# Tuning a minibinder against a HicB family antitoxin

The target is a type II toxin-antitoxin system HicB family antitoxin from Massilia: MDNFDASAYNISIVRRPVDGHLYFVGTVKEFPHIKVYEDSWAASYQALQAIIEDLFAESNELGEAFPAPFSEDAGYSGRVTIQLPKWLHARLDSQANIEEVSLSSHIVTLLTIASTNRAYALPPLDAPLSKAEA

The starting binder has 68 residues: MRLILRRQTRQGLLEVYEDDEGRLVIIIRQGTSIYEFTYAPERAPDPDDEESVAAFAMSVVERNVPRR

Predicted complex (target, then binder):
């Protein structure tokens, strides 16, 4: 059967001040009780991966079920179901055929353009100033 | 939050707090690294039983804090 993969768990690392010191603060969605504070992105990620591996090893020794990873990244699967008016569905399909792309690809392109052209996109407030080597 | 105990350990400075919701907040500092573990009251010992809290916190640290 598949080996355990700690990298499948949903780790979030945010650079932010804590008591006047800038940390890379790491959390795991599946284990909300855990928080690590490190001076680099890589250190935060490695610490959380090691903790997850240790938790799995302990669960295995005790014969207990271990939580499965949630569906992908930040809790968003990328899948959404919507209802379209029949005329819009037909229009989008015709456009996709003319462009020689899939309906899905065409829709994603249009949504990307529309969502990007709104004047509400702001820079992330706590974006990393430098990328730690992972 | 109120401090329940503070203890220097082989793995760093250990502090345990009780927050306003009765949760235990276990903090271990290894140099600049900080590890924080929060447990709901039903999954942790009585905050007023300092000996039980100390044993619990040490166990959490031993299991979860990466070795240098």
């Amino acid at each position: 059967m598949d080996n355990f993969d700690a990298s499948a768990y949903n780790i979030s690392i945010v650079r932010r001040p804590v008591d006047g010191h800038l940390y890379f603060v790491g959390t795991v969605k599946e284990f909300p009780h855990i928080k690590v504070y490190e001076d680099s992105w890589a250190a935060s990620y490695q610490a959380l991966q090691a903790i997850i591996e240790d938790l799995f090893a302990e669960s295995n020794e005790l014969g207990e079920a271990f939580p499965a990873p949630f569906s992908e990244d930040a809790g968003y699967s990328g899948r959404v179901t919507i209802q379209l008016p029949k005329w819009l569905h037909a229009r989008l399909d015709s456009q996709a055929n003319i462009e020689e792309v899939s309906l899905s690809s065409h829709i994603v392109t249009l949504l990307t353009i529309a969502s990007t052209n709104r004047a509400y996109a702001l820079p992330p407030l706590d974006a990393p100033l430098s990328k730690a080597e992972a | 939050m109120r401090l329940i105990l503070r203890r220097q350990t082989r793995q760093g400075l250990l502090e345990v707090y009780e927050d306003d919701e009765g949760r235990l907040v276990i903090i271990i500092r290894q140099g600049t690294s900080i590890y924080e573990f929060t447990y709901a009251p039903e999954r942790a010992p009585d905050p007023d039983d300092e000996e039980s809290v100390a044993a619990f916190a040490m166990s959490v640290v031993e299991r979860n804090v990466p070795r240098r």

The site combines an exposed target strand, Ile34 to Glu38, with a helix face running from Ala47 to Glu61. The binder's fourth strand pairs with that strand through backbone hydrogen bonds, linking binder Ile34, Glu36 and Thr38 to target Tyr37, Lys35 and His33, respectively. The binder's helix also reaches target Glu58.

All structures and effects here come from comparing computer predictions of the interface, and none is measured. Each mutant is built on the current lead, initially the starting binder.

## 1. S33K/Y39G/R63N

Binder Ser33 hydrogen-bonds to target Glu38, binder Tyr39 rests against target His33, and binder Arg63 forms a salt bridge with target Glu58. The mutant comes out far behind in the prediction, with no reliable placement on the target. Replacing all these side chains may remove too much support, though their separate effects are unknown.

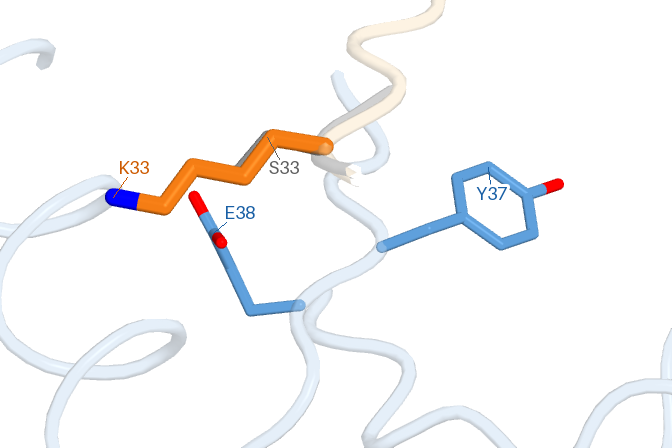
S33K overlaid on the earlier pose near target Tyr37 and Glu38, with the old side chain gray, the new one orange and target residues blue. In every panel, a dashed line is a polar contact in that particular model; the discussion ignores those that don't recur across predictions.

## 2. I34T/E36L/R63D

Binder Ile34 lies against target Tyr23 and Tyr37, while binder Glu36 touches target Lys35 and hydrogen-bonds to target Tyr37. Binder Arg63 pairs with target Glu58. Predicted binding is much weaker, and the pose is uncertain. Leucine cannot make the side-chain hydrogen bond and threonine offers less nonpolar surface, either of which could contribute.

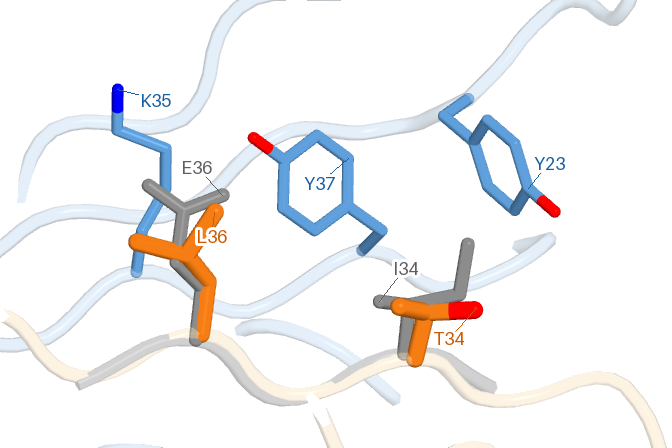
E36L and I34T overlaid on the earlier pose beside target Tyr23, Lys35 and Tyr37.

## 3. R29H/R63E/N64M

In the binder, Arg29 has no lasting target contact, Arg63 bridges to target Glu58, and Asn64 grazes target Ile51 and Leu55. The prediction is about level, so the current lead stays. Binder Met64 now meets target Leu55, while binder Glu63 sits against the like-charged target Glu58. Either the salt bridge matters little or the new packing offsets its loss.

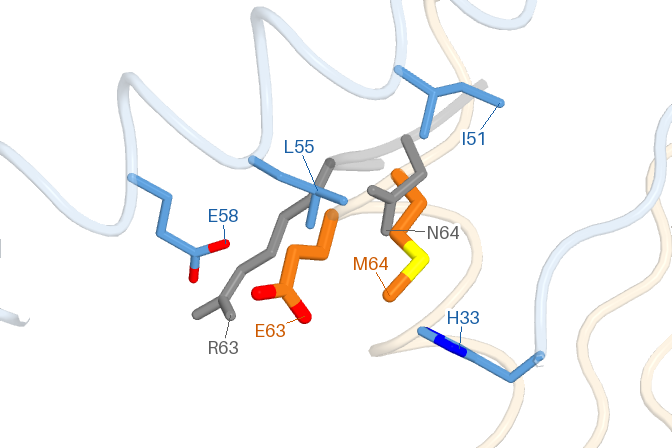
N64M and R63E with target Ile51, Leu55 and Glu58.

## 4. Q30R/F37Y/N64L

Binder Gln30 is off the interface, binder Phe37 leans on target Ile34, and binder Asn64 only brushes the target helix. This mutant comes out ahead in the prediction and becomes the current lead.

Binder Tyr37 keeps the contact with target Ile34, and binder Leu64 settles against target Leu55. Matching a nonpolar side chain to a nonpolar patch is the likeliest explanation, although that change is not tested alone.

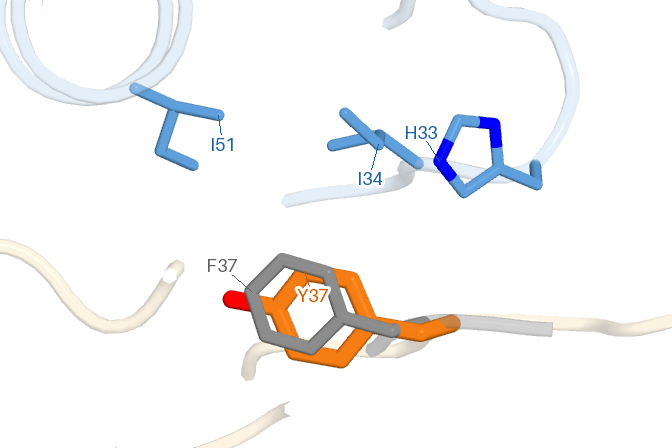
F37Y beside target His33, Ile34 and Ile51.

## 5. I34R/Y37F/E51R/R68P

Binder Ile34 covers target Tyr23 and Tyr37, and binder Tyr37 touches target Ile34. Binder Glu51 and Arg68 have no regular partners on the target. Predicted binding is essentially unchanged, and the changes are dropped.

Binder Arg34 keeps the backbone pairing and packing with target Tyr37, trading target Tyr23 for a salt bridge to target Asp19. The exchange may be roughly even.

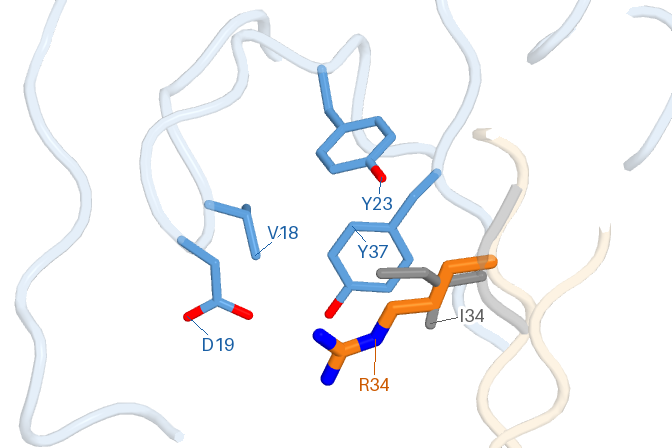
I34R among target Val18, Asp19, Tyr23 and Tyr37.

## 6. I34V/E36Q/Y37F

Binder Ile34 and Glu36 both contact target Tyr37, and binder Tyr37 meets target Ile34. The mutant roughly ties in the prediction, leaving the current lead in place.

Binder Val34 no longer reaches target Tyr23, while binder Phe37 adds target Ile51. Binder Gln36 preserves the glutamate's contacts, suggesting that length and hydrogen bonding matter more here than charge.

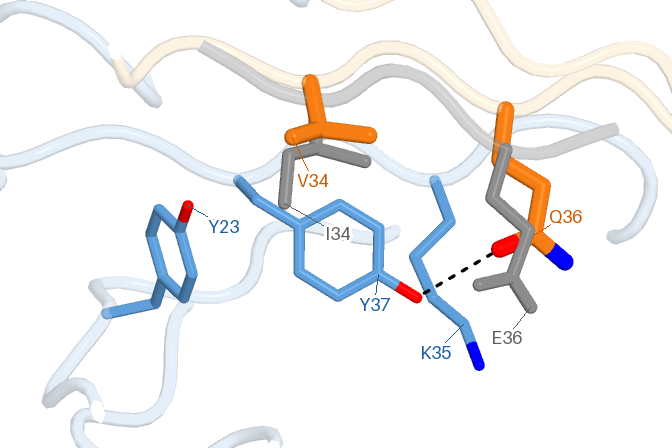
E36Q and I34V with target Tyr23, Lys35 and Tyr37.

## 7. Y37F/V61I/R67P

Of these binder residues, only Tyr37 consistently touches the target, at Ile34. Predicted binding is weaker.

Binder Phe37 holds that contact, but binder Pro66, which lies on target Ala47 and Ile51 in the current lead, gives way there to binder Tyr35. Since Y37F also appears in level mutants, a stiffer tail from Pro67 or crowding from Ile61 seems the likelier cause.

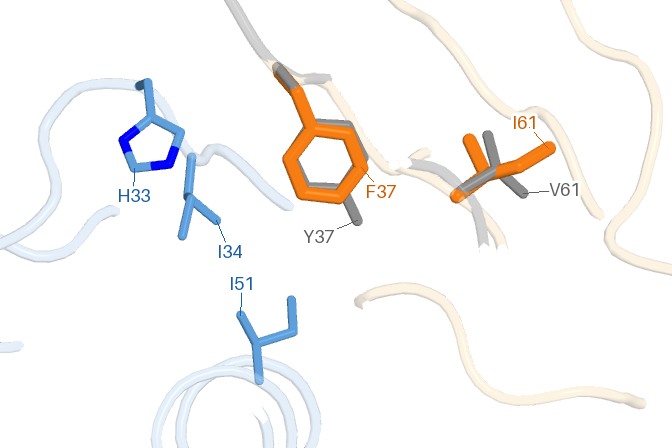
Y37F and V61I with target His33, Ile34 and Ile51.

## 8. Y17E/S33N/E36D

Binder Tyr17 is outside the interface, binder Ser33 bonds to target Glu38, and binder Glu36 contacts target Lys35 and Tyr37. The prediction puts this mutant far behind, without a dependable pose. Aspartate may be too short to reach target Tyr37, asparagine may fit poorly in the serine's place, and Y17E could disturb the binder's own sheet.

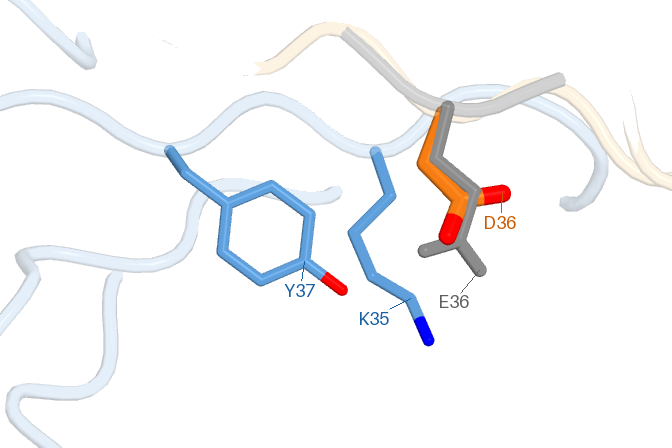
E36D beside target Lys35 and Tyr37.

## 9. I27G/Y35H/E36H

Binder Tyr35 touches target Val36 and hydrogen-bonds to target Glu38. Binder Glu36 engages target Lys35 and Tyr37, while binder Ile27 has no stable target partner. The mutant comes out behind in the prediction.

Binder His35 retains the tyrosine's contacts. Binder His36 keeps the backbone pairing and rests on target Tyr37, but loses the hydrogen bond to it and the packing against target Lys35. Binder Pro66 also leaves the target helix. These losses, or a strand loosened by glycine, could explain the result.

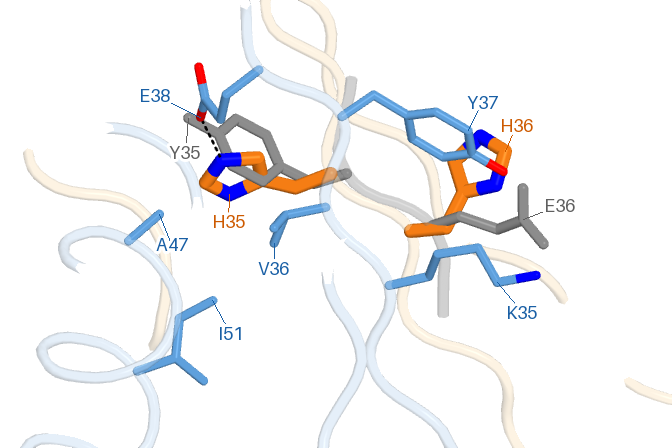
Y35H and E36H along target Lys35, Val36, Tyr37 and Glu38.

## 10. I27Y/Y35F/R63H

Binder Ile27 is off the interface, binder Tyr35 contacts target Val36 and Glu38, and binder Arg63 pairs with target Glu58. Predicted binding hardly moves, so nothing carries forward.

Binder Phe35 stays on target Val36 without the hydrogen bond, binder His63 only skims target Asp54 and Glu58, and binder Pro66 gains target Ala50. The hydroxyl and salt bridge appear dispensable in this combination.

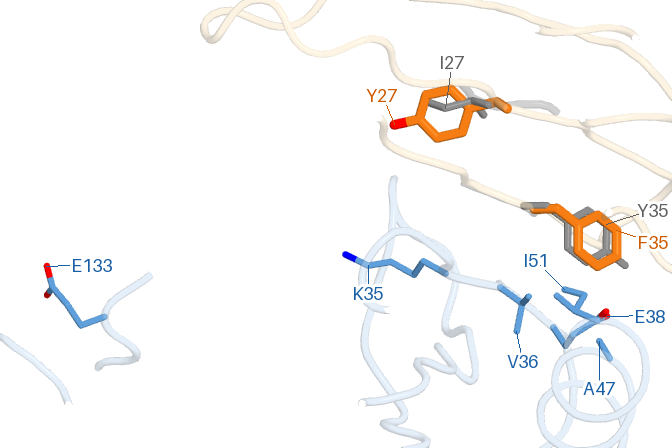
Y35F and I27Y with target Val36, Glu38, Ala47 and Ile51.

## 11. I27N/S33N/L64W

Binder Ser33 bonds to target Glu38 and binder Leu64 sits on target Leu55, while binder Ile27 makes no persistent target contact. Much weaker binding is predicted, and no convincing pose emerges. Tryptophan may be too bulky for the leucine's place, but either asparagine could also upset the binder's strands.

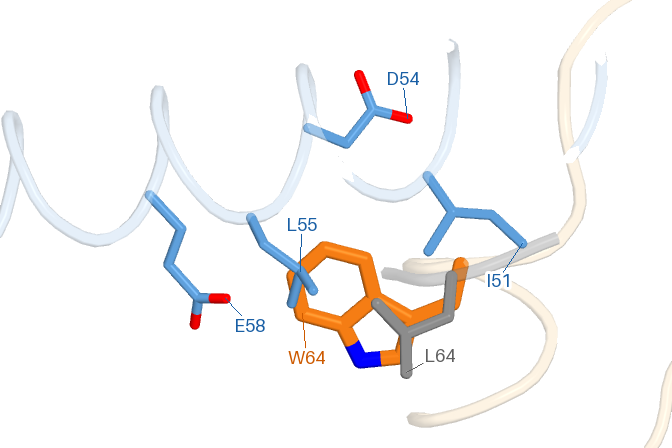
L64W near target Ile51, Asp54, Leu55 and Glu58.

## 12. Y17L/T32Y/Y35I/R63M

Binder Thr32 touches target His21 and hydrogen-bonds to target Tyr23 and Asp39. Binder Tyr35 contacts target Val36 and Glu38, binder Arg63 bridges to target Glu58, and binder Tyr17 is uninvolved. This mutant lands far behind in the prediction.

Binder Tyr32 spreads over target His21, Tyr23, Glu38 and Asp39 and bonds to the backbone of target Leu22. Binder Ile35 meets target Val36 and Ile51, and binder Met63 lies on target Glu58. The polar links to target Glu38, Asp39 and Glu58 disappear, however, and the added packing may not make up for their combined loss.

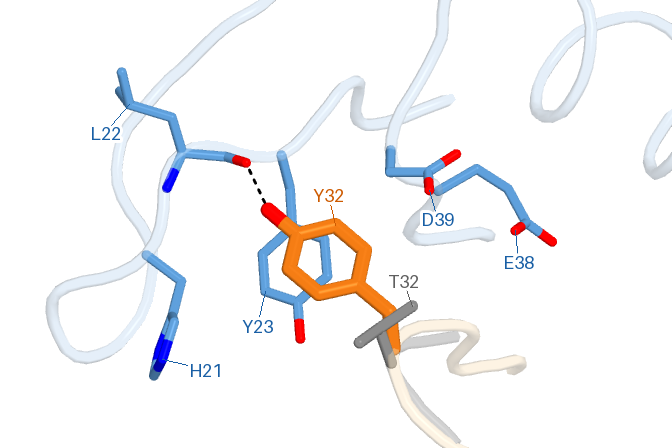
T32Y among target His21, Leu22, Tyr23, Glu38 and Asp39.

## 13. M1S/Y35A/E36I

Binder Met1 lacks a regular target contact, whereas binder Tyr35 and Glu36 together cover target Lys35 through Glu38. Predicted binding is far weaker, with the binder's position unresolved. Removing the ring and its polar neighbor probably leaves the middle of the paired strand poorly supported.

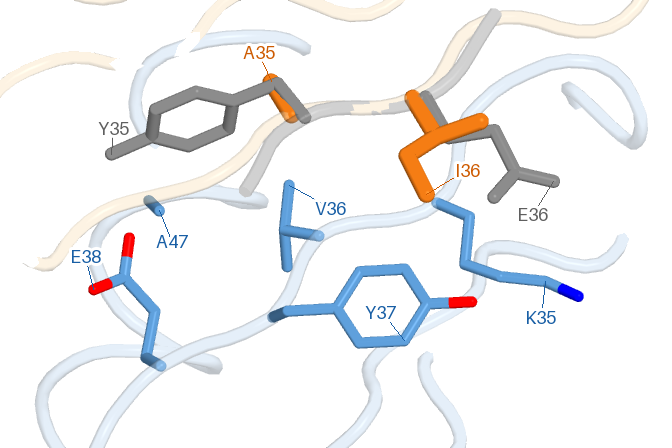
E36I and Y35A along target Lys35, Val36, Tyr37 and Glu38.

## 14. T32E/Y35H/E36D

Binder Thr32, Tyr35 and Glu36 hydrogen-bond to target Asp39, Glu38 and Tyr37, respectively. The mutant falls far behind in the prediction and has no trustworthy pose. Binder Glu32 would bring negative charge toward target Glu38 and Asp39, which may compound the shortening at binder position 36.

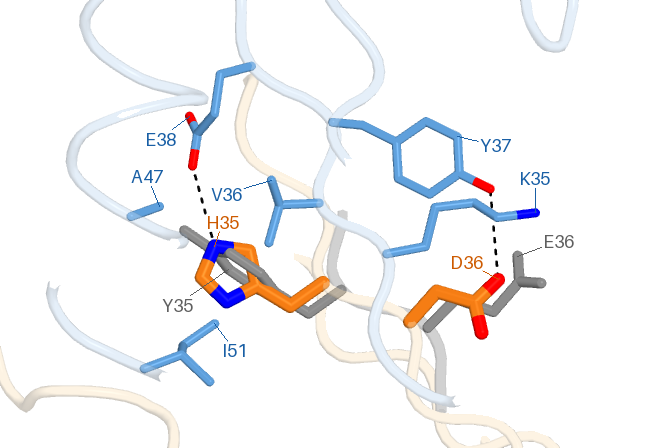
E36D and Y35H with target Lys35, Val36, Tyr37 and Glu38.

## 15. M1R/Y37F/M58E

Neither binder methionine holds a target contact, and binder Tyr37 rests on target Ile34. Predicted binding is stronger, making this the current lead.

Binder Phe37 still meets target Ile34, and binder Pro66 gains target Ala50. That gain also occurs in the level mutant 10, and Y37F has accompanied mixed outcomes, so the contacts do not clearly explain the improvement.

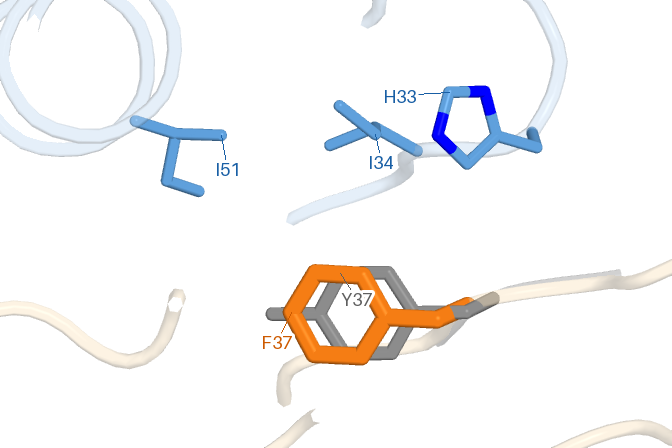
Y37F beside target His33, Ile34 and Ile51.

## 16. Q11L/E18L/I28Q/S59A

These binder positions lie in a loop, the second strand, the third strand and the helix, respectively, all without sustained target contact. The mutant comes out ahead in the prediction and takes over as the current lead. The new residues also stay off the target, so contacts offer no explanation, though an effect on the binder's fold is possible.

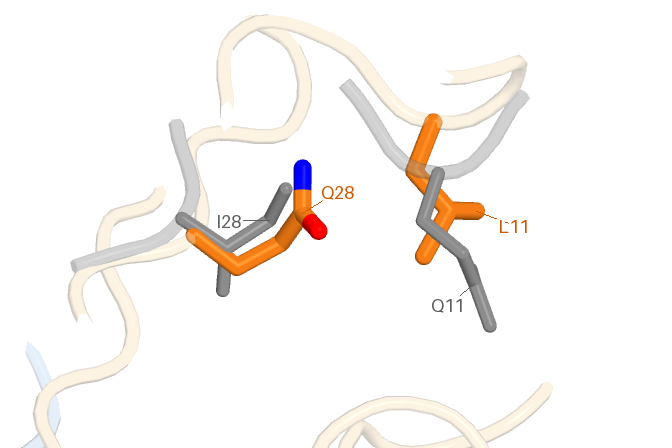
Q11L and I28Q, with no target residue near enough to draw.

## 17. F37M/Y39F/R63Y

Binder Phe37 and Tyr39 lie on target Ile34 and His33, respectively. Binder Arg63 now rests on target Glu58 and forms its salt bridge with target Glu61. Predicted binding is much weaker.

Binder Met37 touches target His33 and Ile34, but binder Phe39 loses its contact. Binder Tyr63 stays on target Glu58 without a salt bridge, and binder Leu64 parts from target Leu55. The interface seems to loosen at both strand and helix, with no single change identifiable as the cause.

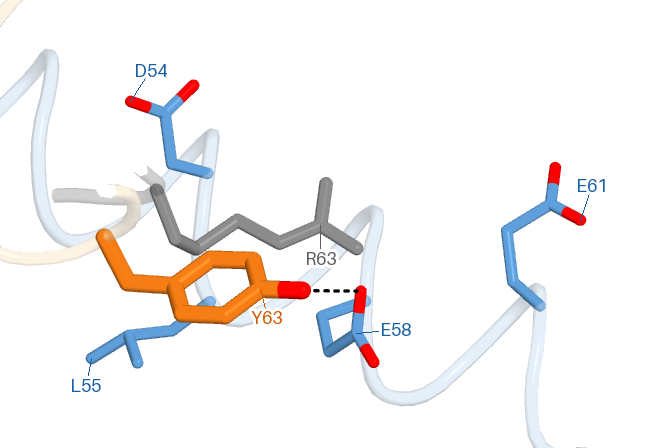
R63Y near target Asp54, Leu55, Glu58 and Glu61.

## What this target wants from a binder

The best design is mutant 16, far ahead of the start in the prediction: RRLILRRQTRLGLLEVYLDDEGRLVIIQRRGTSIYEFTYAPERAPDPDDEESVAAFAEAVVERLVPRR

It carries M1R/Q11L/E18L/I28Q/Q30R/M58E/S59A/N64L, with position 37 back at phenylalanine, and its interface is confidently predicted. Among the changed residues, only Leu64 consistently touches the target.

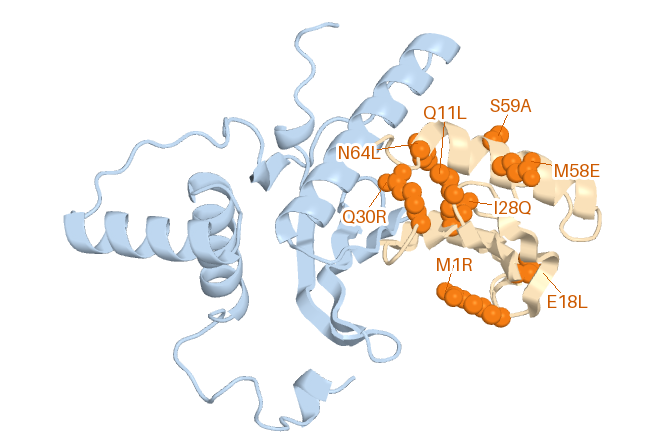
The final complex, with the target pale blue, the binder pale orange and side chains that differ from the start as orange spheres.

The predictions favor a binder strand paired with target His33 through Tyr37. On the binder, they favor small hydroxyl residues at 32 and 33 facing target Asp39 and Glu38, tyrosine or phenylalanine at 35 and 37 over target Val36 and Ile34, glutamate or glutamine at 36 reaching target Tyr37, and tyrosine at 39 against target His33. Binder position 34 accepts isoleucine, valine or arginine.

Along the target helix, they favor binder Leu64 on target Leu55 and binder Pro66 over target Ala47, Ala50 and Ile51. Binder Arg63 suits the acidic end of that helix but is sometimes replaceable.

The predictions argue against larger residues at binder 32 and 33, nonaromatic ones at 35, short or purely nonpolar ones at 36, replacing Tyr39, and tryptophan at 64. Every mutant combines several changes, so each preference remains an inference.